The target is a non-specific serine/threonine protein kinase from Pentapetalae, possibly a single domain of it.

Target sequence: MISIQVLDQVTNHFSDNNVSGRGGFGIVYKGELHDGTLVAVKRMKSDAMGTKGMKEFRAEIEVLTKVRHRHLVALLGYCIDGNDRLLVYEYMQQGTLSQHLFDWRGLQFHPLSWKQRVSIALDVGRGVEYLHTLAQQSFIHRDLKSANILLDDDLRAKVADFGLVKIVLKGKYSVDTRLAGTFGYLPPEYAGENFHVPLFFFFIF

Starting nanobody, numbered sequentially along the chain: EVQLVESGGGLVQAGESLRLSCAASGSIFINAPMGWYRQPPGKQREGVAAIIGYNHTEYAESVKGRFAISKANAKNTVYLQMNSLRPEDTAVYYCKVVQGGREYWGQGTQVTVSS

Computed backbone of the complex, before any changes:
Amino acid sequence: MISIQVLDQVTNHFSDNNVSGRGGFGIVYKGELHDGTLVAVKRMKSDAMGTKGMKEFRAEIEVLTKVRHRHLVALLGYCIDGNDRLLVYEYMQQGTLSQHLFDWRGLQFHPLSWKQRVSIALDVGRGVEYLHTLAQQSFIHRDLKSANILLDDDLRAKVADFGLVKIVLKGKYSVDTRLAGTFGYLPPEYAGENFHVPLFFFFIF
Amino acid sequence: EVQLVESGGGLVQAGESLRLSCAASGSIFINAPMGWYRQPPGKQREGVAAIIGYNHTEYAESVKGRFAISKANAKNTVYLQMNSLRPEDTAVYYCKVVQGGREYWGQGTQVTVSS
């Protein structure tokens, strides 16, 4: 949908000064559209372009084209050009929750208040609940952790990184969906049904 | 690899101001948490100020209202404006950056406040 030439322009030629994240998946750049709108451009690393990486790239697009929620990071576009695979998201200016929860040893700082942490947990829970209760299909996020929770200017949270989301058709569930990332969970046998709902109130703060 | 160099320290009289700079070389993520620590003579290193994300700042109580942390992403530089300095602010000041699960520290700059 979006040309590589446009993404090159809005990221100042994929400048090192525009990098907001780096990992096994590739590199995330901050970009700015002509109207001043900020975007995040995720460029997939070439060695992440194996069968697993391509499956995750397609899954991310498939999930995010079917969902829209205030607590899920919005996909604004994507690019496929030769061997380049890029995803374009809304930009979350305050970074990841993990960056705010990092232990600043010796500082005794409390960078997020109790009220802010509860608000963030509720934001995440609402996003996850939306994914689980969609009318036609359910989406199970299997890697929910603080690094996949992004914060906006008001410290409101949105869930990101949907490449590991499992798509479950209504009326059919998998035992593997009981696995939770950094959040607590209840086993399926406790619920008496073959699906999970993450218990965001059972988070360990 | 990230390398941090502090500058702007020196000898000043109580009540004066100093501005510390921490220039980073290498790749610094735009929203990487950054902060300042200090080690007073004969004491353990203690936190002074941190900036997390775009503009979320935190301060030690002893410096709140007197010190201000800021950053210039285009220059890969974090600043500490220190106003109304007191002899108790005498310390070696260190810059810290956290990214990729690692802590990066500068070598420190001396600040001495005479009475």
């Amino acid at each position: 949908m979006i040309s590589i030439q446009v993404l090159d322009q809005v990221t100042n030629h994929f400048s090192d000064n525009n990098v907001s994240g780096r990992g096994g998946f590739g590199i995330v750049y901050k970009g700015e559209l002509h109207d001043g709108t900020l975007v995040a451009v995720k460029r997939m690393k070439s060695d992440a372009m194996g069968t697993k990486g391509m499956k995750e790239f397609r899954a991310e697009i498939e999930v995010l084209t079917k969902v829209r929620h205030r607590h899920l990071v919005a996909l604004l576009g994507y690019c496929i050009d030769g061997n380049d695979r890029l995803l374009v998201y809304e930009y979350m200016q305050q970074g990841t929750l993990s960056q705010h929860l990092f232990d600043w040893r010796g500082l005794q700082f409390h960078p997020l208040s109790w009220k802010q942490r509860v608000s963030i947990a509720l934001d995440v829970g609402r996003g996850v609940e939306y994914l689980h209760t969609l009318a036609q299909q359910s989406f199970i996020h299997r890697d929910l952790k603080s690094a996949n929770i992004l914060l906006d200017d008001d410290l409101r949270a949105k869930v990101a990184d949907f490449g590991l989301v499992k798509i479950v058709l209504k009326g059919k569930y998998s035992v593997d969906t009981r696995l939770a990332g950094t959040f607590g969970y209840l086993p399926p046998e406790y619920a008496g049904e073959n699906f999970h709902v993450p218990l965001f109130f059972f988070f360990i703060f | 690899e990230v390398q941090l160099v502090e500058s702007g320290g020196g000898l000043v009289q109580a009540g004066e101001s100093l501005r510390l700079s921490c220039a980073a070389s290498g790749s610094i993520f735009i929203n990487a948490p950054m902060g300042w620590y200090r080690q007073p003579p004969g004491k353990q290193r203690e936190g002074v100020a941190a900036i997390i994300g775009y503009n979320h700042t935190e301060y030690a109580e002893s410096v709140k209202g007197r010190f201000a942390i800021s950053k210039a992403n285009a220059k890969n530089t974090v600043y500490l404006q220190m106003n109304s300095l007191r002899p108790e602010d005498t310390a070696v000041y260190y810059c810290k950056v956290v990214q990729g699960g690692r802590e990066y520290w500068g070598q420190g700059t001396q600040v001495t406040v005479s009475s």

All structures and effects on binding described here come from computation, not experiment.

## Phenylalanine at 31

Is the N31→F variant worth pursuing for binding? No, it is predicted to bind far worse. In the binder's CDR1, N31 hydrogen-bonds to target Y91 and the backbone of Q93. Phenylalanine's side chain cannot make those bonds, which may matter in this starting design, but the variant's placement is too uncertain to tell.

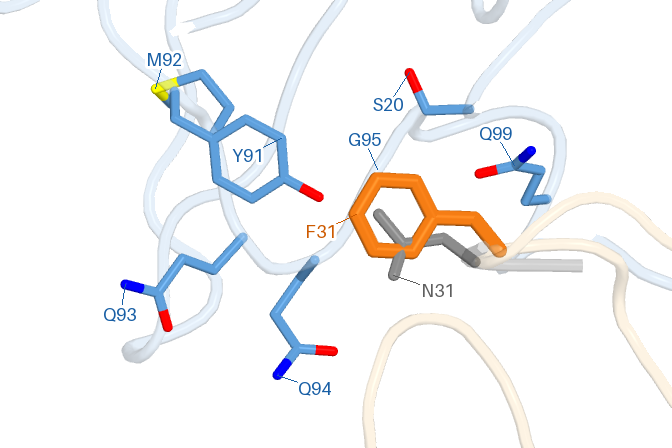
N31→F near target Y91, Q93 and G95, with the old side chain gray, the new one orange and target residues blue. Each close-up shows one of several predicted models, with close polar atoms joined by dashes; the text goes by what most predictions agree on, which may be fewer bonds.

## Proline at 54

Does Y54→P leave the nanobody binding better or worse than the parent sequence, the best design so far? Far worse, by prediction, with no reliable binding pose. Binder Y54, in CDR2, uses its backbone to hydrogen-bond with target Q93 and Q94. Proline lacks a backbone NH and restricts the loop's shape, so it probably disrupts that pairing.

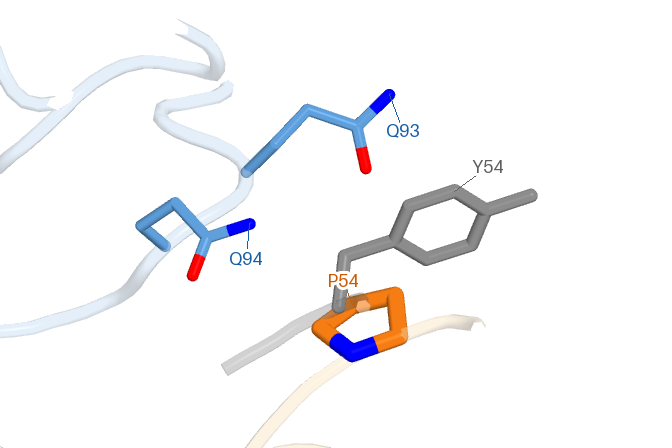
Y54→P beside target Q93 and Q94.

## Phenylalanine at 56

Which binds more strongly, H56→F or the parent sequence? The parent is predicted to. Binder H56, in CDR2, hydrogen-bonds to target H100 and the backbone of P111, and rests against L155. The variant cannot be placed with confidence, but a ring without polar nitrogens would presumably forfeit those bonds.

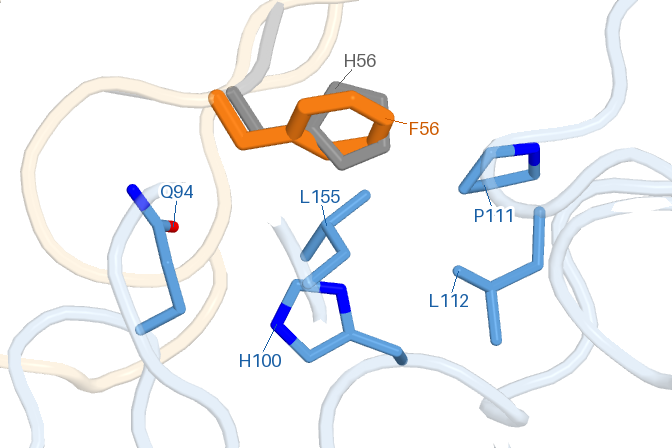
H56→F near target H100, P111 and L155.

## Threonine at 52

Does the I52→T variant bind more tightly than the parent sequence? No, it is expected to bind far less tightly. Binder I52, in CDR2, nestles among target Q99, H100, W104 and P111. Smaller, more polar threonine may fill that space poorly in this design, though there is no dependable pose to check.

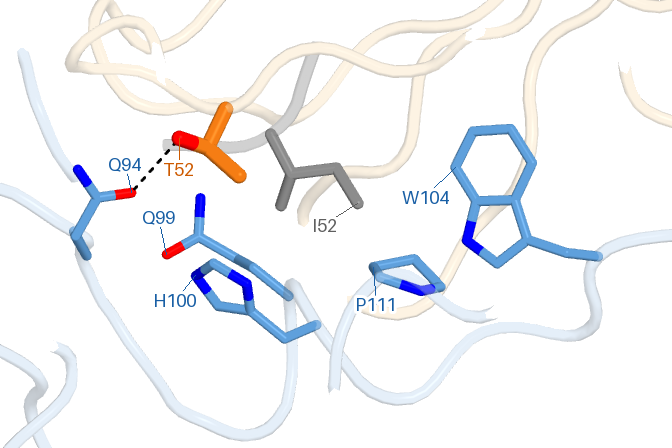
I52→T among target Q99, H100, W104 and P111.

## Phenylalanine at 32

Is A32→F worth pursuing? No, predicted binding is far worse. Binder A32, in CDR1, only grazes target Q99. The variant finds no convincing pose, perhaps because a large ring crowds the interface or distorts the loop.

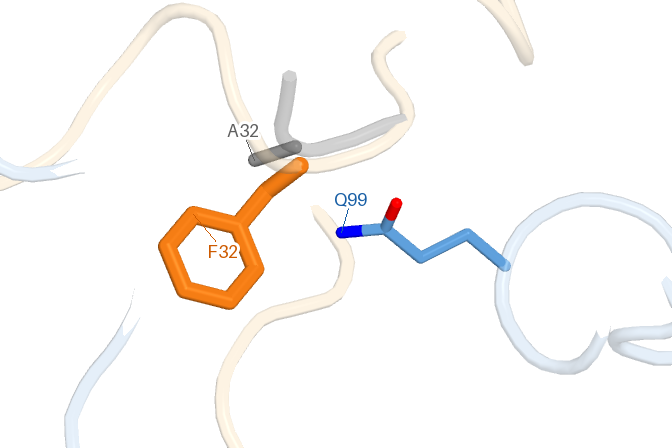
A32→F near target Q99, with the variant laid onto the earlier design's pose.

## Arginine at 54

Does the Y54→R variant bind the target better or worse than the parent sequence? Neither; the predictions are about equal, so the parent stays. Arginine keeps the backbone bonds to target Q93 and Q94 and adds a salt bridge to D153, while binder A50 loses touch with target F109. The position seems to tolerate another side chain when its backbone bonds survive.

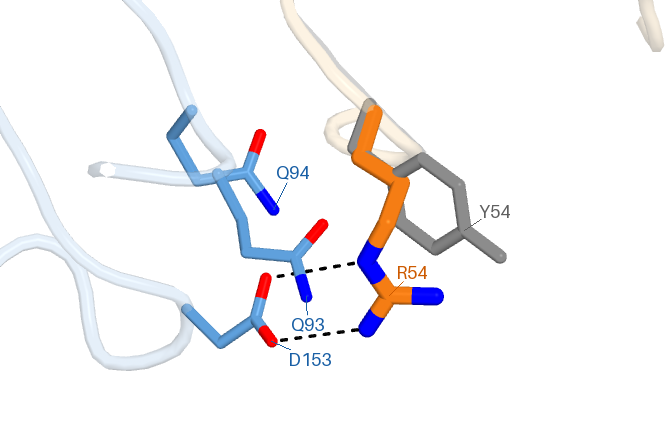
Y54→R with target Q93, Q94 and D153.

## Valine at 35

Which binds more strongly, G35→V or the parent sequence? The variant appears stronger in the model and becomes the new parent. Binder G35, at the end of CDR1, scarcely reaches target W104, whereas valine sits against it, probably filling a gap with nonpolar surface. Binder Y37 shifts from target W104 to R105, and binder A60 gains contact with target F109.

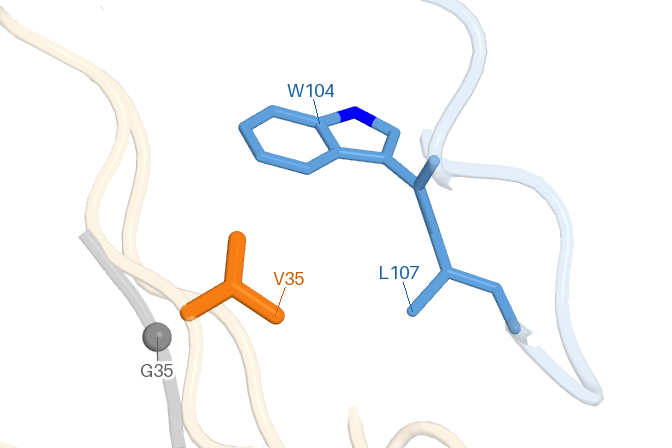
G35→V near target W104 and L107.

## Acidic residues at 29 and 54

Does a variant with both F29→D and Y54→E bind more tightly? Yes, it is predicted to, and both mutations are carried forward. In CDR1, binder F29 lies along target V19 to R22; aspartate covers less of that stretch but forms a salt bridge with R22. Binder E54 keeps the backbone bonds and adds a salt bridge to target K30 and a hydrogen bond to Y91, which binder N31 no longer bonds to. Matching these positive charges plausibly helps, but neither mutation can be credited alone.

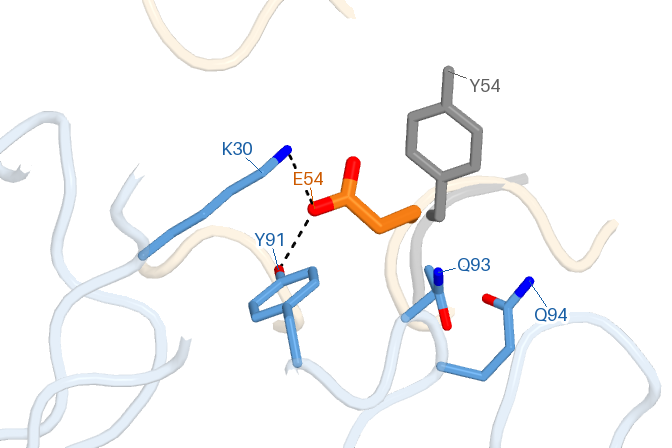
Y54→E with target K30, Y91, Q93 and Q94.

## Threonine at 58

Is E58→T worth pursuing? Yes, it is predicted to bind better, and it joins the parent sequence. This CDR2 position meets target F109 and P111 both before and after, so the contacts do not explain the gain. An uncharged side chain may simply suit those nonpolar neighbors better.

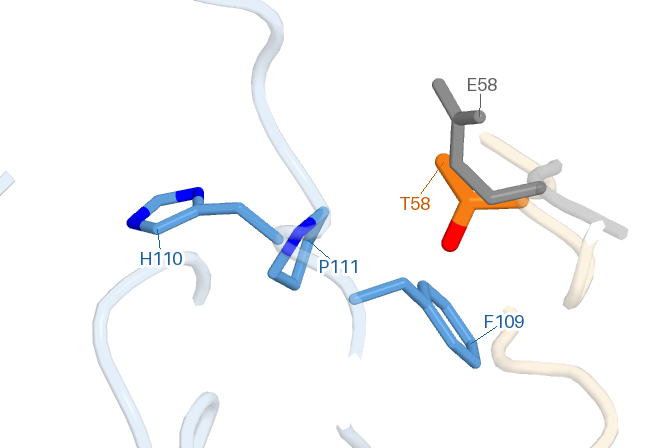
E58→T beside target F109 and P111.

## Phenylalanine at 59

With Y59→F, is the nanobody a better or a worse binder than the parent sequence? Neither; modelled binding is about equal, and the mutation is not kept. With or without its hydroxyl, this CDR2 residue just brushes target F109. Binder N31 loses some contact with target S20, at no evident cost.

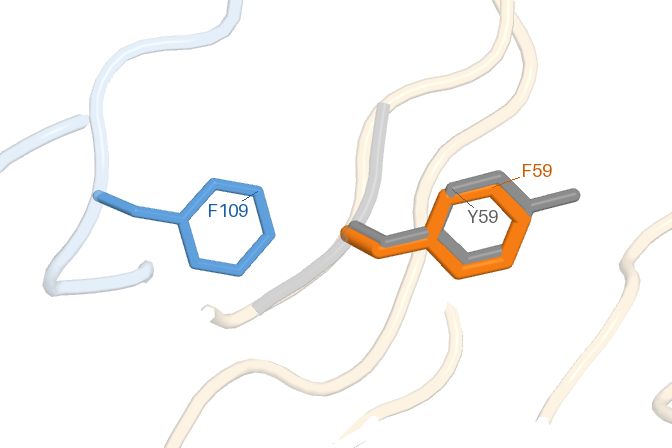
Y59→F near target F109.

## Position 56 in the current parent

Which binds more strongly now, H56→F or the parent sequence? The parent, according to the prediction. Phenylalanine keeps the backbone bond to target Q94 and extends its contacts to P111 and L112, but loses the hydrogen bond to H100. Binder N31 also drops a bond to target S20. Both H56→F results suggest that extra nonpolar contact cannot replace histidine's polar bonding.

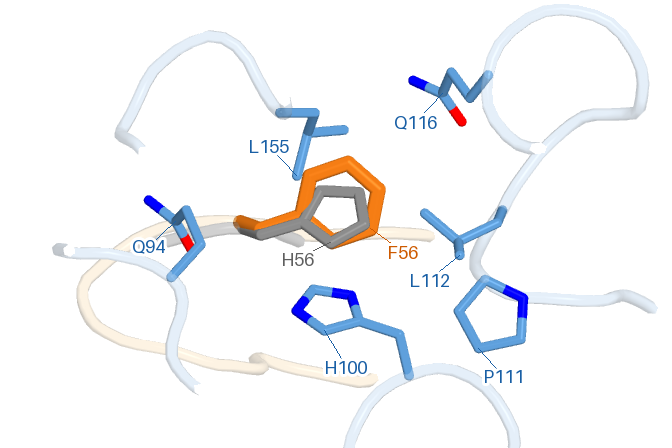
H56→F among target H100, P111, L112 and L155.

## Histidine at 30, leucine at 96

Does combining I30→H with K96→L tighten binding? No, predicted binding is far weaker, and the pose becomes unreliable. Binder I30, in CDR1, lies against target N18, V19, S20 and K30 and pairs with V19 backbone to backbone. Binder K96, in CDR3, forms a salt bridge with target D103. Histidine may fit poorly and leucine cannot make that bridge, so either or both could be responsible.

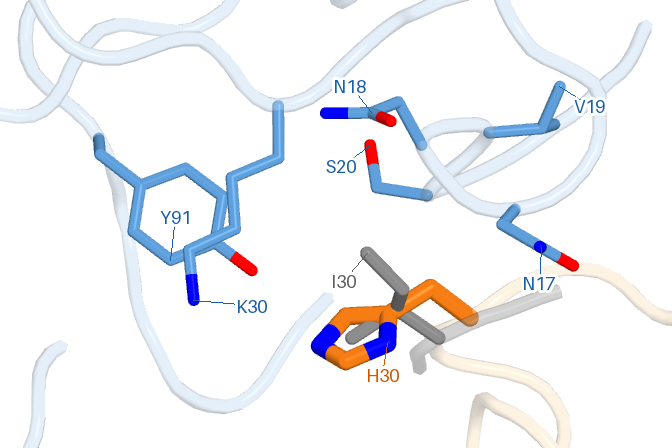
I30→H near target N18, V19, S20 and K30, with the variant laid onto the earlier design's pose.

## Glutamate at 29, asparagine at 58

Is D29→E together with T58→N worth pursuing? Not for binding, which is predicted to be about unchanged. Binder E29 keeps the salt bridge to target R22, and binder N58 stays against target F109 and P111, adding a hydrogen bond to the P111 backbone. Binder E46 gains a bond to target Q108, while binder positions 29 and 31 lose contact with target S20. These gains and losses may cancel.

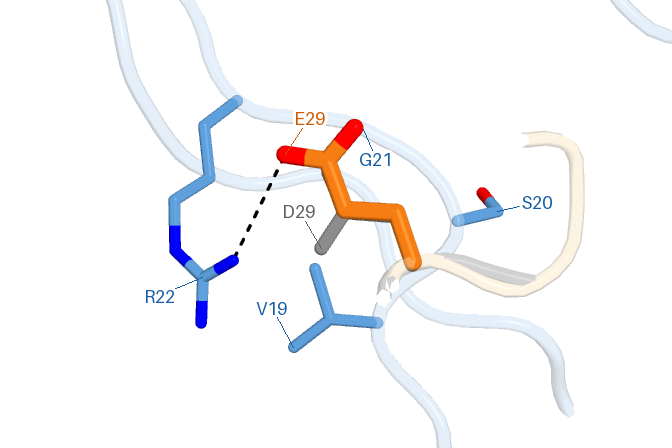
D29→E beside target S20, G21 and R22.

## Valine at 59

Does Y59→V leave the nanobody binding better or worse than the parent sequence? Neither; binding is computed to be about equal, and the parent stays. Valine, like tyrosine, makes only glancing contact with target F109, suggesting that the ring contributes little.

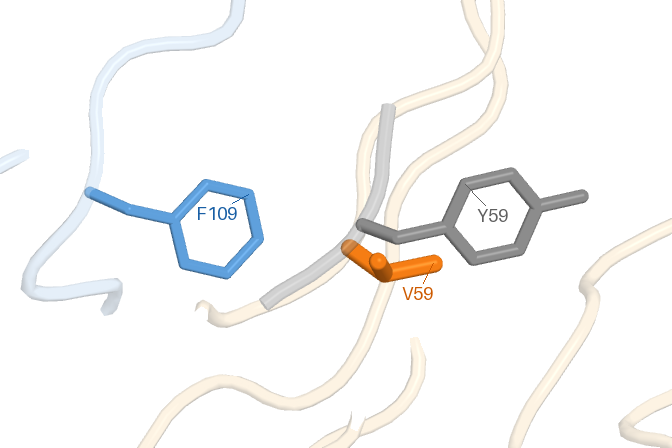
Y59→V near target F109.

## Proline at 53, tyrosine at 56

Which binds more strongly, the parent sequence or G53→P with H56→Y? The parent, by a large predicted margin. Binder G53, in CDR2, only skims target Q93 and Q94; proline presses against Q94 and G95. Binder Y56 bonds to the backbone of target P111 but gives up the bonds to H100 and Q94. Backbone pairing also breaks between binder E54 and target Q93, and between binder N31 and target S20. Proline may reshape the loop, though its effect cannot be separated from tyrosine's.

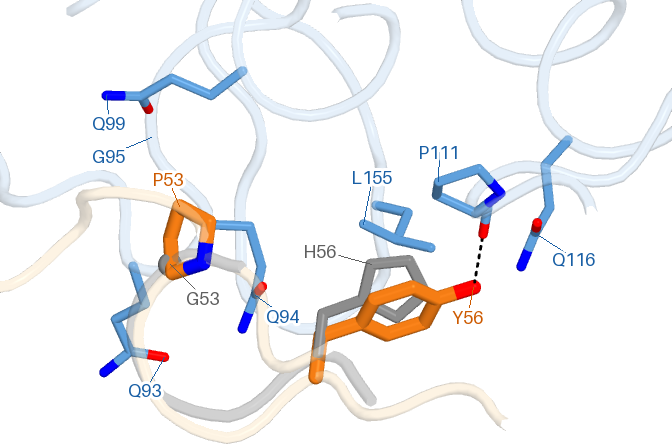
G53→P and H56→Y near target Q93, Q94, G95, P111 and L155.

## Position 31 in the current parent

Does N31→F bind more tightly than the present parent sequence? No, it is predicted to bind about as tightly, and it is not kept. Phenylalanine preserves the backbone pairing with target S20 and trades a side-chain hydrogen bond for contact with Y91 and Q93. This mutation was far more costly in the starting design, perhaps because N31 then supplied the bond to Y91 that binder E54 now provides.

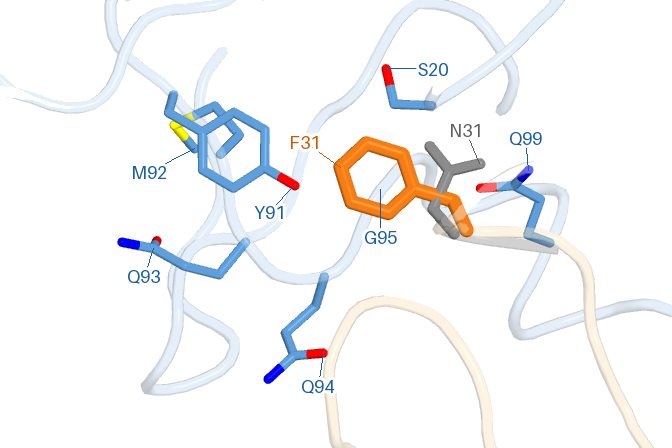
N31→F among target S20, Y91, Q93 and G95.

## Arginine at 53

Is G53→R worth pursuing? No, it is expected to bind far worse and has no trustworthy pose. Binder G53 sits by target Q93 and Q94, next to the backbone bonds made by binder E54. Together with the proline-containing variant, this suggests that the loop needs glycine's small size or flexibility.

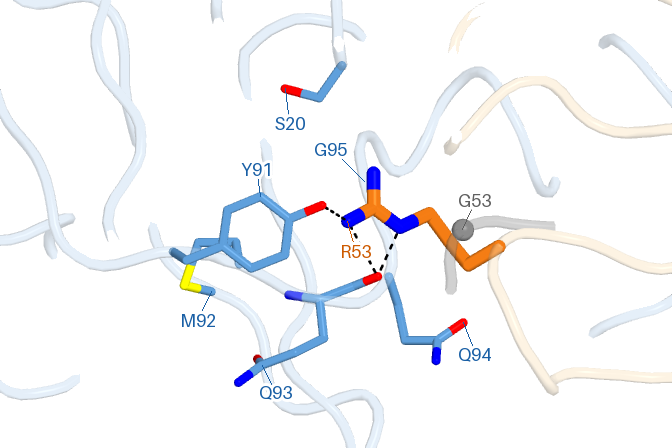
G53→R near target Q93, Q94 and G95.

## Position 52 in the current parent

Does I52→T leave the present parent sequence binding better or worse? Neither; predicted binding is about equal, so isoleucine stays. Threonine loses contact with target Q99 and P111 but stays against F102 and gains a hydrogen bond to H100, while binder N31 lets go of target S20. The same mutation hurt the starting design badly, so the intervening changes may have made the interface less dependent on isoleucine.

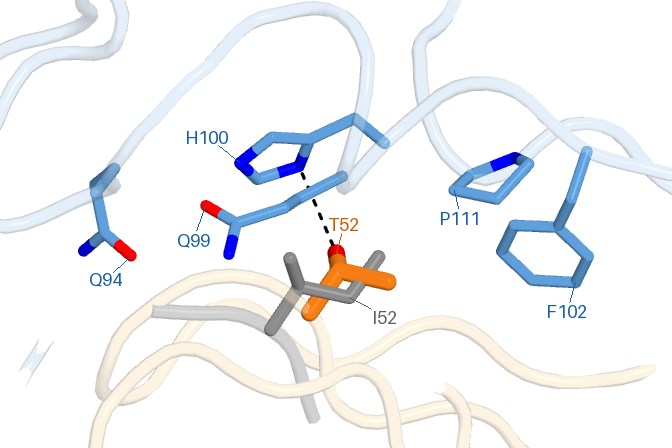
I52→T among target Q99, H100, F102 and P111.

## The final design

The best design carries F29→D, G35→V, Y54→E and E58→T. It is predicted to bind far better than the starting nanobody, with a confidently modelled interface.

Final sequence: EVQLVESGGGLVQAGESLRLSCAASGSIDINAPMVWYRQPPGKQREGVAAIIGENHTTYAESVKGRFAISKANAKNTVYLQMNSLRPEDTAVYYCKVVQGGREYWGQGTQVTVSS

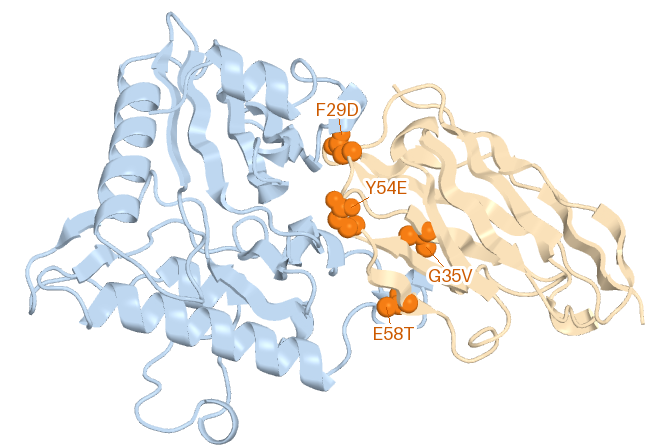
The whole final complex, with the target pale blue, the binder pale orange and side chains that differ from the start as orange spheres.

The predictions favor a binder anchored by backbone hydrogen bonds, from its positions 30 and 31 to target V19 and S20, and from 54 through 56 to target Q93 and Q94. Around these, they favor acidic side chains at binder 29 and 54, tested as a pair, facing target R22 and K30. Histidine at 56 is preferred for its apparent role in bonding to target H100.

On the more nonpolar side, they favor valine over glycine at binder 35, which meets target F102 in the final model, and an uncharged residue such as threonine at 58 against target F109 and P111. Binder I30 and K96, the partner of target D103, are best retained, since replacing them together is costly.

The predictions argue against proline at binder 54, phenylalanine at 32 or 56, and the tested replacements for glycine at 53. Position 59 is permissive, whereas 31 and 52 tolerate the tested mutations only in the improved design, so a mutation's effect needs checking again once its surroundings change.